Q: What surface of the target does the binder cover?

A: The target is a Pseudomonas toxin, and the binder, a nanobody, covers its N-terminal strand and the neighbouring helices. The structures and effects described here are unverified computational predictions, not measurements.

Q: Here are the sequences, numbered sequentially along each chain rather than by an antibody scheme.

Target: MDALFIELPAFQKHRDDYLDEDLFLSFQLELLKNPEAGDLIEETGGLRKIRFCDQRRGKGKRSGLRIIYYWWSGFDQFWLFTVYSKSDQDDLTPAQRKLFRQTLDRELNTRTHYET

Starting binder: QVQLAESGGGLVQAGGSLRLSCAASGRIDKFKLMGWFRQAPGKERDFVAGIGYNPAFIYYADSVKGRFTITRDNYKNTLYLQMDSLKPEDTAVYYCKGLQPNRDLGVTRLVWGQGTLVTVSS

Computed backbone of the complex, before any changes:
């Protein structure tokens, strides 16, 4: 399976609130240049937060976006967990970190079952 | 799933020209980014040229800038690479690749063809 980006349900739910197609492509290109560009988030098992700016500068809140993702380096896949603006939230809450860690563990177990 | 198939490779003398085609089995305008890559024997894959869904986004590797031209024909569902002033170092297998989103599944896939061989003799 040649999936390069996988959008988890929270990302799919919120994507249109923050990203048009051109901005989303720009984000994807930034990750392709440097998969580890985002900062590791403690207590999540390897999730990263990347701060992303709308290069067009005329989009207001889009210039302060945060995307939570996982880089699965063994399979060259990005898992996109969620997107939000700095004005709506700064950091993940402890409850969110716990939920995302559980989500990551579940996805890893499911997908590595098919890779034996 | 859209399939890609390259054609137009062959043997050509240095200074010559060749046009590669990448035919898609479906609508090519649904790719967010398409491009050409090449791999010479024993070397890593090199980016050659790319073109975005927005046609204002066209990219070339420095080694081919001014000599190669990427175009897209949405009516024929075909991506082209016009290669002029060819050099022996352009010898490689050329691959067409595309980023294909599936919005309903929330997946972006990398789709590629089997490649077409270009040999440039001195």
């Amino acid at each position: 399976m040649d999936a390069l980006f996988i959008e988890l349900p929270a990302f799919q739910k919120h994507r249109d609130d923050y990203l048009d197609e051109d901005l989303f492509l720009s984000f994807q290109l930034e990750l392709l240049k440097n998969p580890e560009a985002g900062d590791l988030i403690e207590e999540t098992g390897g999730l990263r937060k990347i701060r992303f700016c709308d290069q067009r500068r005329g989009k207001g809140k889009r210039s302060g976006l945060r995307i939570i993702y996982y880089w699965w380096s063994g399979f060259d896949q990005f898992w996109l967990f969620t997107v939000y603006s700095k004005s709506d939230q700064d950091d993940l809450t402890p409850a969110q970190r716990k939920l995302f860690r559980q989500t990551l563990d579940r996805e890893l177990n499911t997908r590595t079952h098919y890779e034996t | 799933q859209v399939q890609l198939a390259e054609s137009g490779g062959g043997l050509v003398q240095a200074g010559g020209s060749l046009r590669l085609s990448c035919a898609a089995s479906g609508r090519i305008d649904k790719f967010k980014l398409m491009g050409w890559f090449r791999q010479a024997p024993g070397k890593e894959r090199d980016f050659v040229a790319g073109i975005g869904y927005n046609p204002a986004f066209i990219y070339y590797a420095d080694s081919v800038k001014g000599r190669f031209t990427i175009t897209r024909d949405n009516y024929k569902n075909t991506l082209y690479l016009q290669m002029d002033s060819l050099k022996p170092e352009d010898t490689a297998v050329y691959y067409c690749k595309g980023l294909q989103p599936n919005r309903d599944l929330g997946v972006t896939r990398l789709v590629w063809g089997q490649g077409t061989l270009v040999t440039v003799s001195s």

Each mutant is compared with its parent, the best design so far. Is V107G, in the binder's CDR3, expected to increase affinity?

A: No; a large decrease is expected. Val107 rests against the target's Ala3, while the mutant cannot be placed reliably. Glycine removes that side chain and may also loosen the loop.

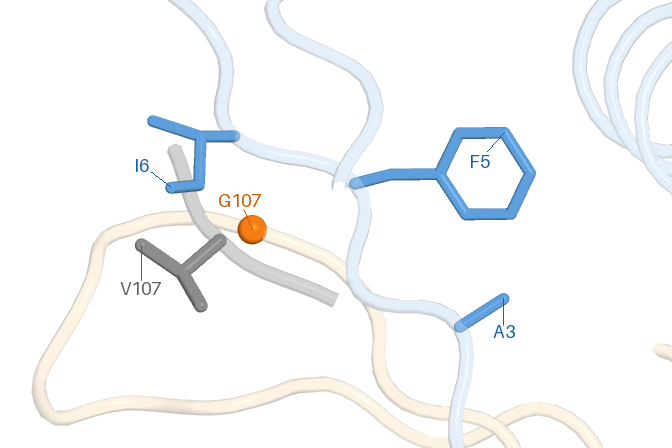
V107G near target Ala3, Phe5 and Ile6, with the old side chain gray, the new one orange and target residues blue. The close-ups each come from a single predicted structure, whose polar contacts are dashed; the discussion ignores those that don't recur across predictions.

Q: Is the CDR3 mutant G106Y/L110Y predicted to bind more tightly than the parent?

A: Yes, more tightly, and it becomes the parent. Tyr106 keeps glycine's backbone hydrogen bond to the target's Glu7 and adds packing against Glu7 and Gln12. Tyr110 meets target Ala3, where leucine made a backbone bond to Asp2. The rings may cover more surface, but this mutant cannot separate their contributions.

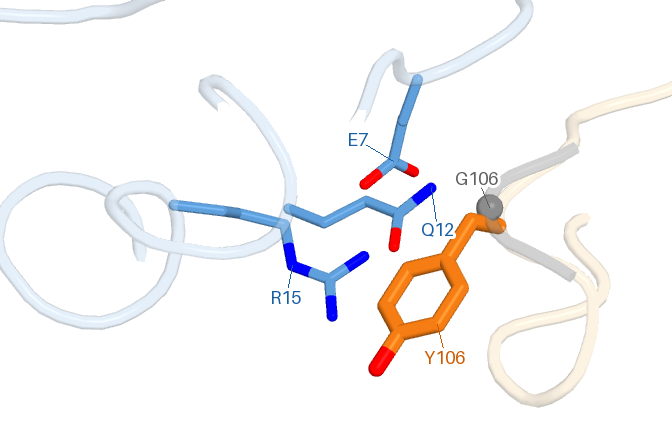
G106Y near target Glu7, Gln12 and Arg15.

Q: What is the predicted effect of R103E/V111K, also in CDR3?

A: Strongly negative, with no dependable pose. Arg103 forms a salt bridge with the target's Asp16, despite lying near Arg15, and Val111 has no steady contact. Glutamate would put like charges together at Asp16, a plausible cause, though the lysine may contribute.

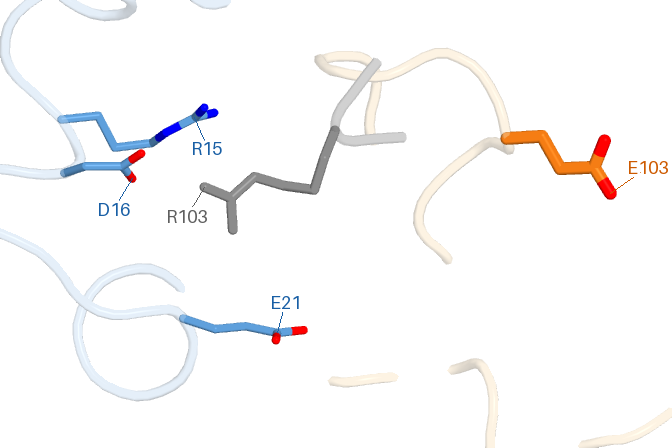
R103E overlaid on the parent's pose, near target Arg15, Asp16 and Glu21.

Q: Does T108L improve modelled binding?

A: No, it makes it much worse, leaving the pose uncertain. Thr108 in CDR3 pairs its backbone with the target's Phe5, lies against that residue and hydrogen-bonds to Gln28. Leucine is bulkier and has no hydroxyl, so it probably suits this partly polar spot poorly.

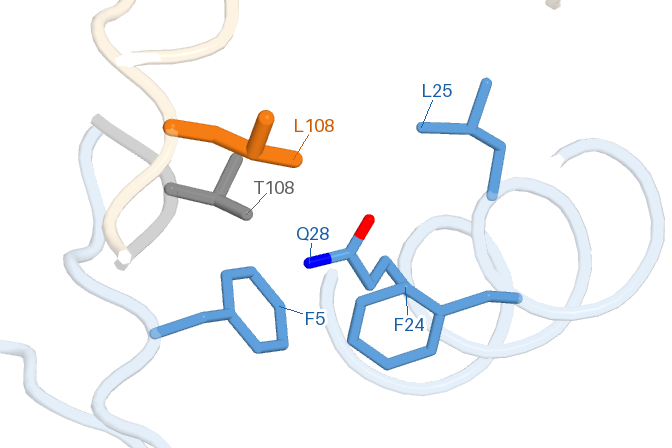
T108L near target Phe5, Phe24, Leu25 and Gln28.

Q: Is predicted binding better after Y106Q, or not?

A: Not. It's far worse, and no clear binding arrangement emerges. Glutamine gives up the ring that lies against the target's Glu7 and Gln12. That cannot be the whole explanation, since the starting design holds a pose with glycine here.

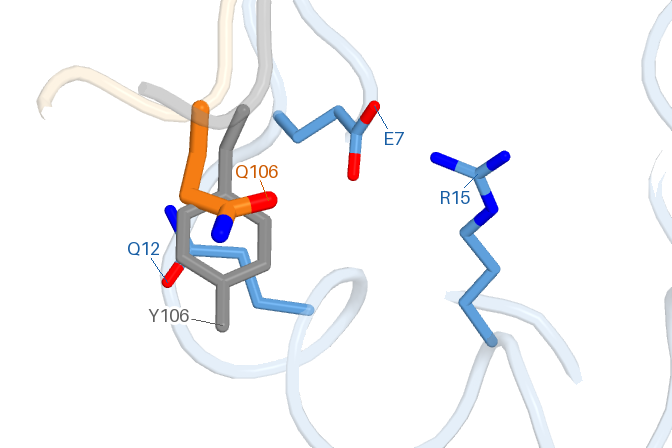
Y106Q near target Glu7, Gln12 and Arg15.

Q: Tell me whether the CDR3 mutant R109Y gains or loses predicted affinity.

A: It gains a great deal and becomes the parent. Arg109 only grazes the target's Ala3 and Leu4, whereas Tyr109 settles against Met1, Asp2 and Ala3. A flat ring probably covers the start of this strand better than a flexible, charged chain.

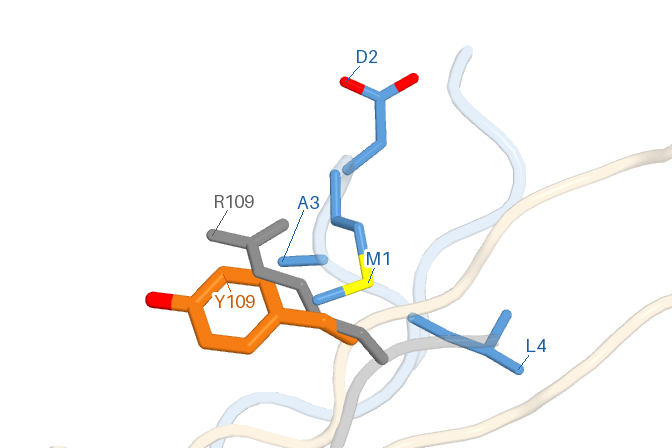
R109Y near target Met1, Asp2, Ala3 and Leu4.

Q: Is Y106V expected to increase affinity?

A: No; a large decrease is expected, with no trustworthy pose. Valine lacks the tyrosine's reach toward the target's Glu7 and Gln12. Its branching close to the backbone might also disturb the hydrogen bond to Glu7.

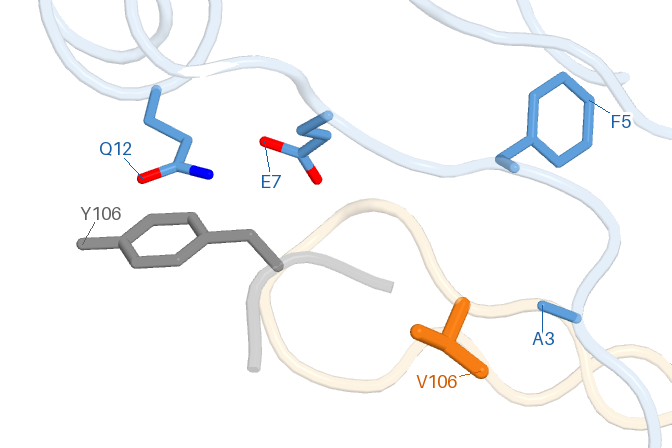
Y106V overlaid on the parent's pose, near target Ala3, Phe5, Glu7 and Gln12.

Q: Is K32G/Y106P predicted to bind more tightly than the parent?

A: No; much more weakly, and its placement is unresolved. Lys32 in CDR1 only brushes the target's Leu25, while Tyr106 bonds to the Glu7 backbone. Proline has no amide hydrogen and restricts the loop, making it a natural suspect, but the glycine is not tested alone.

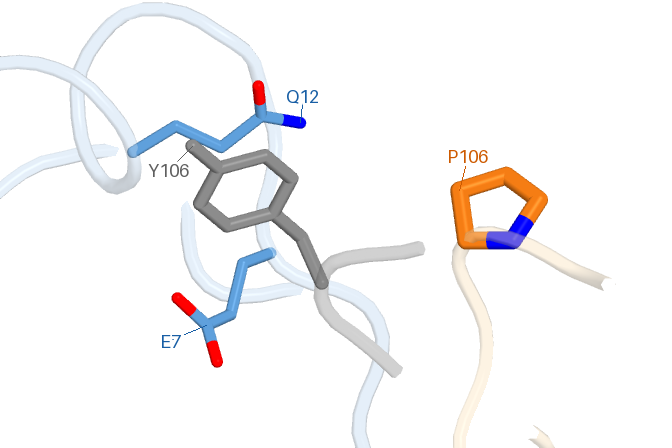
Y106P overlaid on the parent's pose, near target Glu7 and Gln12.

Q: What is the predicted effect of T108I/Y110G?

A: Strongly negative, without a convincing pose. In the parent, both residues pair with the target's strand, Thr108 at Leu4 and Phe5 and Tyr110 at Asp2. The mutations remove both the hydroxyl available to Gln28 and the ring covering Asp2 through Leu4. Either loss could matter.

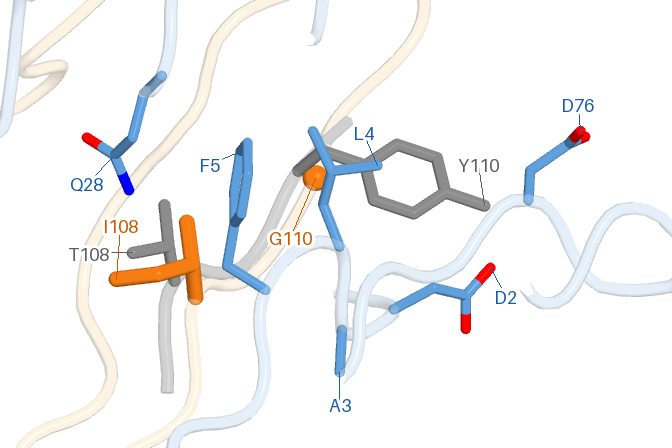
T108I/Y110G overlaid on the parent's pose, near target Asp2, Ala3, Leu4, Phe5, Gln28 and Asp76.

Q: Does T108Y improve modelled binding?

A: No, it makes it worse. Tyr108 keeps the backbone bonds to the target's Leu4 and Phe5 and reaches Phe24, but loses threonine's hydrogen bond to Gln28. Together with the leucine mutant, this suggests that a small polar residue fits better than added bulk.

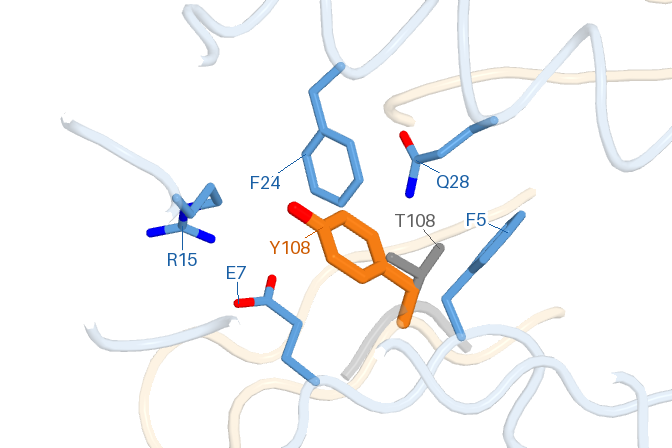
T108Y near target Phe5, Glu7, Arg15, Phe24 and Gln28.

Q: Is predicted binding better after F57Y, in CDR2, or not?

A: Not better; essentially unchanged, so the parent stays. Both rings lie against the target's Asp22, and tyrosine also meets Ser26. This polar part of the helix seems to accept a hydroxyl without rewarding it.

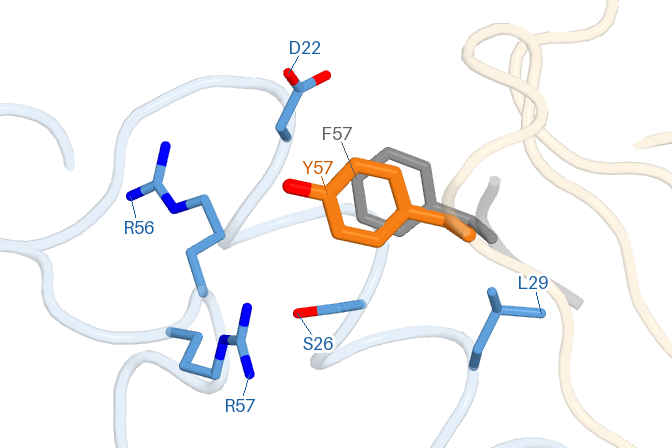
F57Y near target Asp22, Ser26, Leu29, Arg56 and Arg57.

Q: Tell me whether F57I/V111I gains or loses predicted affinity.

A: It loses affinity. Ile57 keeps the contact with the target's Asp22 and adds Leu25, while residue 111 skims Met1 either way. The binder's Leu99 loses contact with target Leu32. Removing the ring at 57 may matter, but neither mutation is isolated.

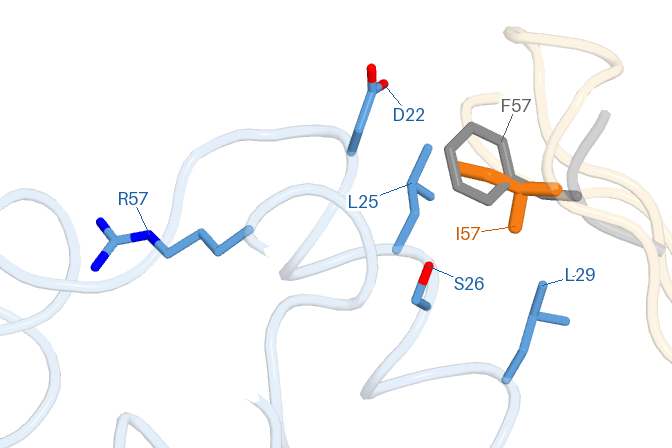
F57I near target Asp22, Leu25, Ser26, Leu29 and Arg57.

Q: Is F57H/Y110F expected to increase affinity?

A: No; a decrease is expected. His57 still meets the target's Asp22, and Phe110 retains tyrosine's contacts with Asp2 through Leu4. The binder's framework residue Phe47 loses contact with target Leu32, but the mutated residues' own contacts don't explain the decline.

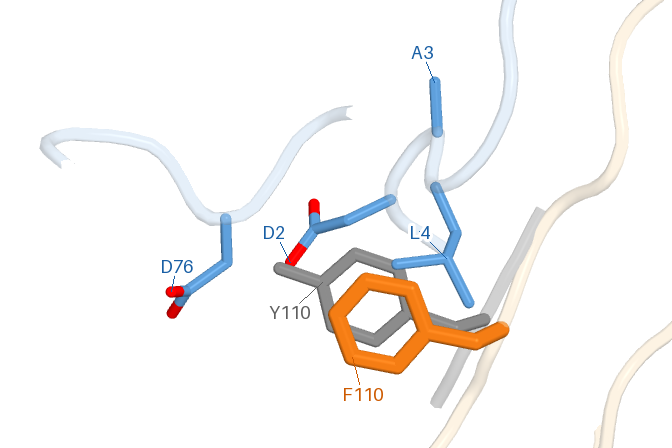
Y110F near target Asp2, Ala3, Leu4 and Asp76.

Q: Is L33H/V107I predicted to bind more tightly than the parent?

A: No; far more weakly. Leu33 in CDR1 sits against the target's Leu25, Gln28 and Leu29, whereas histidine meets Leu25 and Ser26. Ile107 leaves Ala3 and only grazes Phe5 and Glu7, and the binder's Thr108 loses its backbone bond to Leu4. A polar ring on a greasy patch and a crowded strand are both plausible causes.

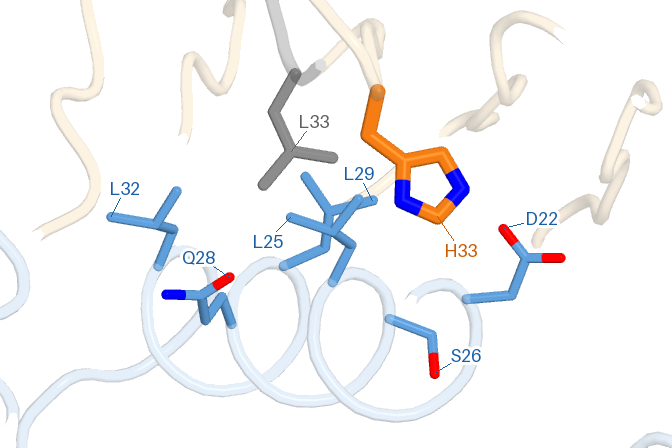
L33H near target Asp22, Leu25, Ser26, Gln28, Leu29 and Leu32.

Q: What is the predicted effect of Y59H, in CDR2?

A: Neutral, so it is not kept. Tyr59 lies against the target's Leu29 and Glu30; histidine keeps Leu29 and trades Glu30 for Lys33. Either ring seems adequate to cover that leucine.

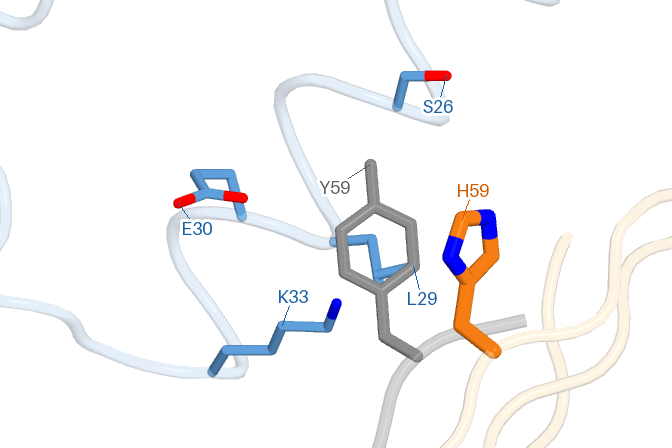
Y59H near target Ser26, Leu29, Glu30 and Lys33.

Q: Does L33I improve modelled binding?

A: Yes, and it becomes the parent. Isoleucine touches the same target residues, Leu25, Gln28 and Leu29, and the binder's Arg103 actually loses a salt bridge to Glu21. The contacts don't explain the gain, though isoleucine's shape may fit this largely hydrophobic helix face better.

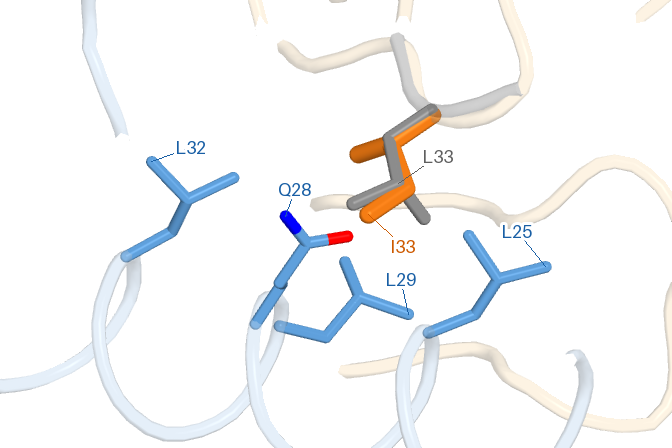
L33I near target Leu25, Gln28, Leu29 and Leu32.

Q: Is predicted binding better after Y110L, or not?

A: Not. It's far worse. Restoring the original leucine keeps the backbone bond to the target's Asp2 and the contact with Leu4, but loses packing against Asp2 and Ala3. The binder's Ile33, Phe47 and Phe57 also lose helix contacts, which new salt bridges to Glu21 apparently cannot offset.

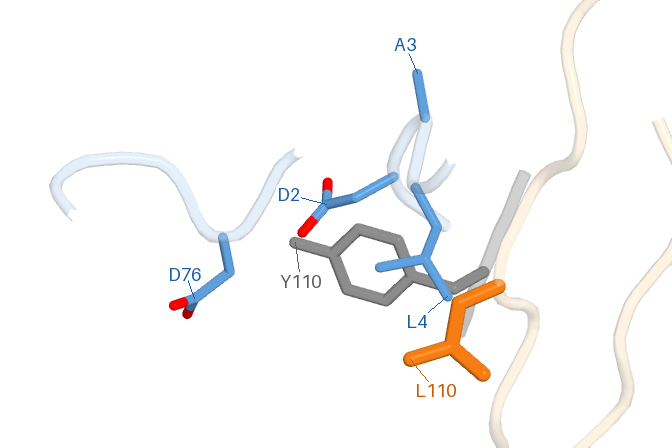
Y110L near target Asp2, Ala3, Leu4 and Asp76.

Q: Tell me whether Y106G/Y110E gains or loses predicted affinity.

A: Neither; it is about unchanged, and the parent stays. Gly106 keeps the backbone bond to the target's Glu7 but loses the ring's packing. Glu110 leaves Ala3 yet still bonds to Asp2 and lies against Asp2 and Leu4, despite the like charges. So the two tyrosines can be replaced together, perhaps because backbone pairing and coverage of Asp2 survive.

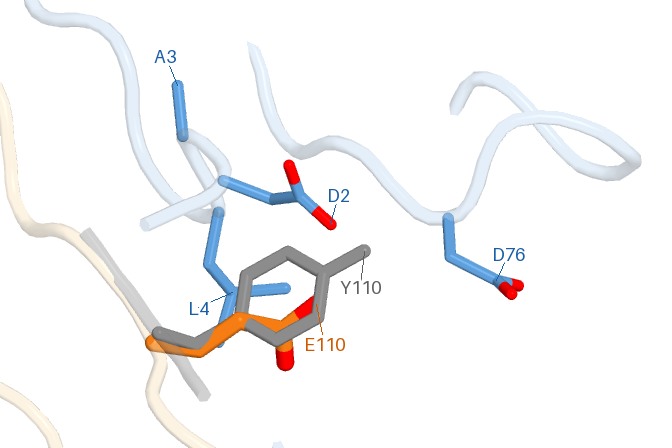
Y110E near target Asp2, Ala3, Leu4 and Asp76.

Q: Is G50L, in CDR2, expected to increase affinity?

A: No; a decrease is expected. Gly50 scarcely reaches the target's Leu29, while leucine presses against Leu29 and Leu32. However, the binder's Ile33 loses Gln28, Phe47 loses Leu32 and Tyr59 loses Glu30. The added bulk seems to displace its neighbours.

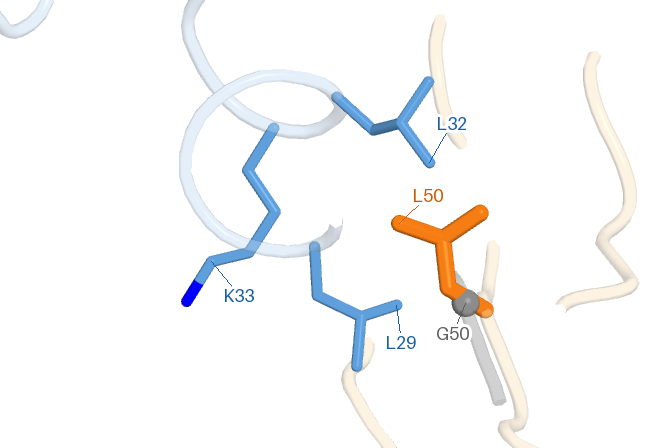
G50L near target Leu29, Leu32 and Lys33.

Q: Which design is best overall?

A: The one carrying L33I/G106Y/R109Y/L110Y. Its predicted binding is far better than the starting design's, and its interface is modelled with confidence.

Final binder: QVQLAESGGGLVQAGGSLRLSCAASGRIDKFKIMGWFRQAPGKERDFVAGIGYNPAFIYYADSVKGRFTITRDNYKNTLYLQMDSLKPEDTAVYYCKGLQPNRDLYVTYYVWGQGTLVTVSS

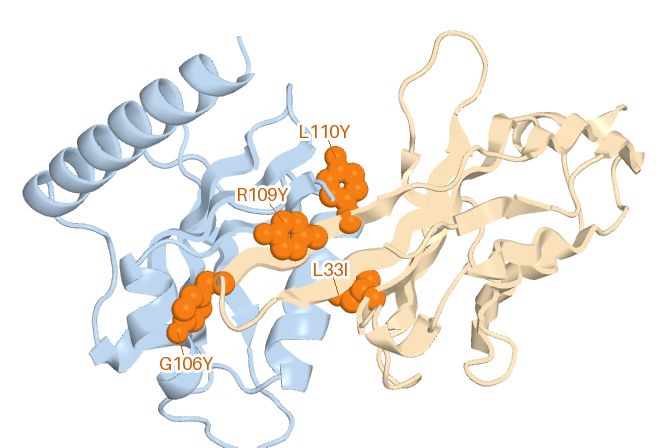
The final complex, with the target pale blue, the binder pale orange and side chains differing from the start as orange spheres.

Q: What does this target want from a binder?

A: The predictions favor a CDR3 that pairs with the target's first strand through the backbones of binder residues 106, 108 and 110. They favor valine at 107 against Ala3, a small polar threonine at 108 for Gln28, and tyrosine at 109 over Met1 through Ala3. Tyrosine serves well at 106 and 110, although the glycine and glutamate pair does about as well. Arg103 is best left facing Asp16.

On the helix bearing Leu25, Leu29 and Leu32, they favor isoleucine at binder position 33, phenylalanine or tyrosine at 57, tyrosine or histidine at 59, and glycine at 50.

They disfavor glutamine, valine and probably proline at 106, glycine at 107, leucine at 110, and added bulk at 108 or 50. Extra contacts alone are no guide, especially when they cost a hydrogen bond or a neighbour's packing.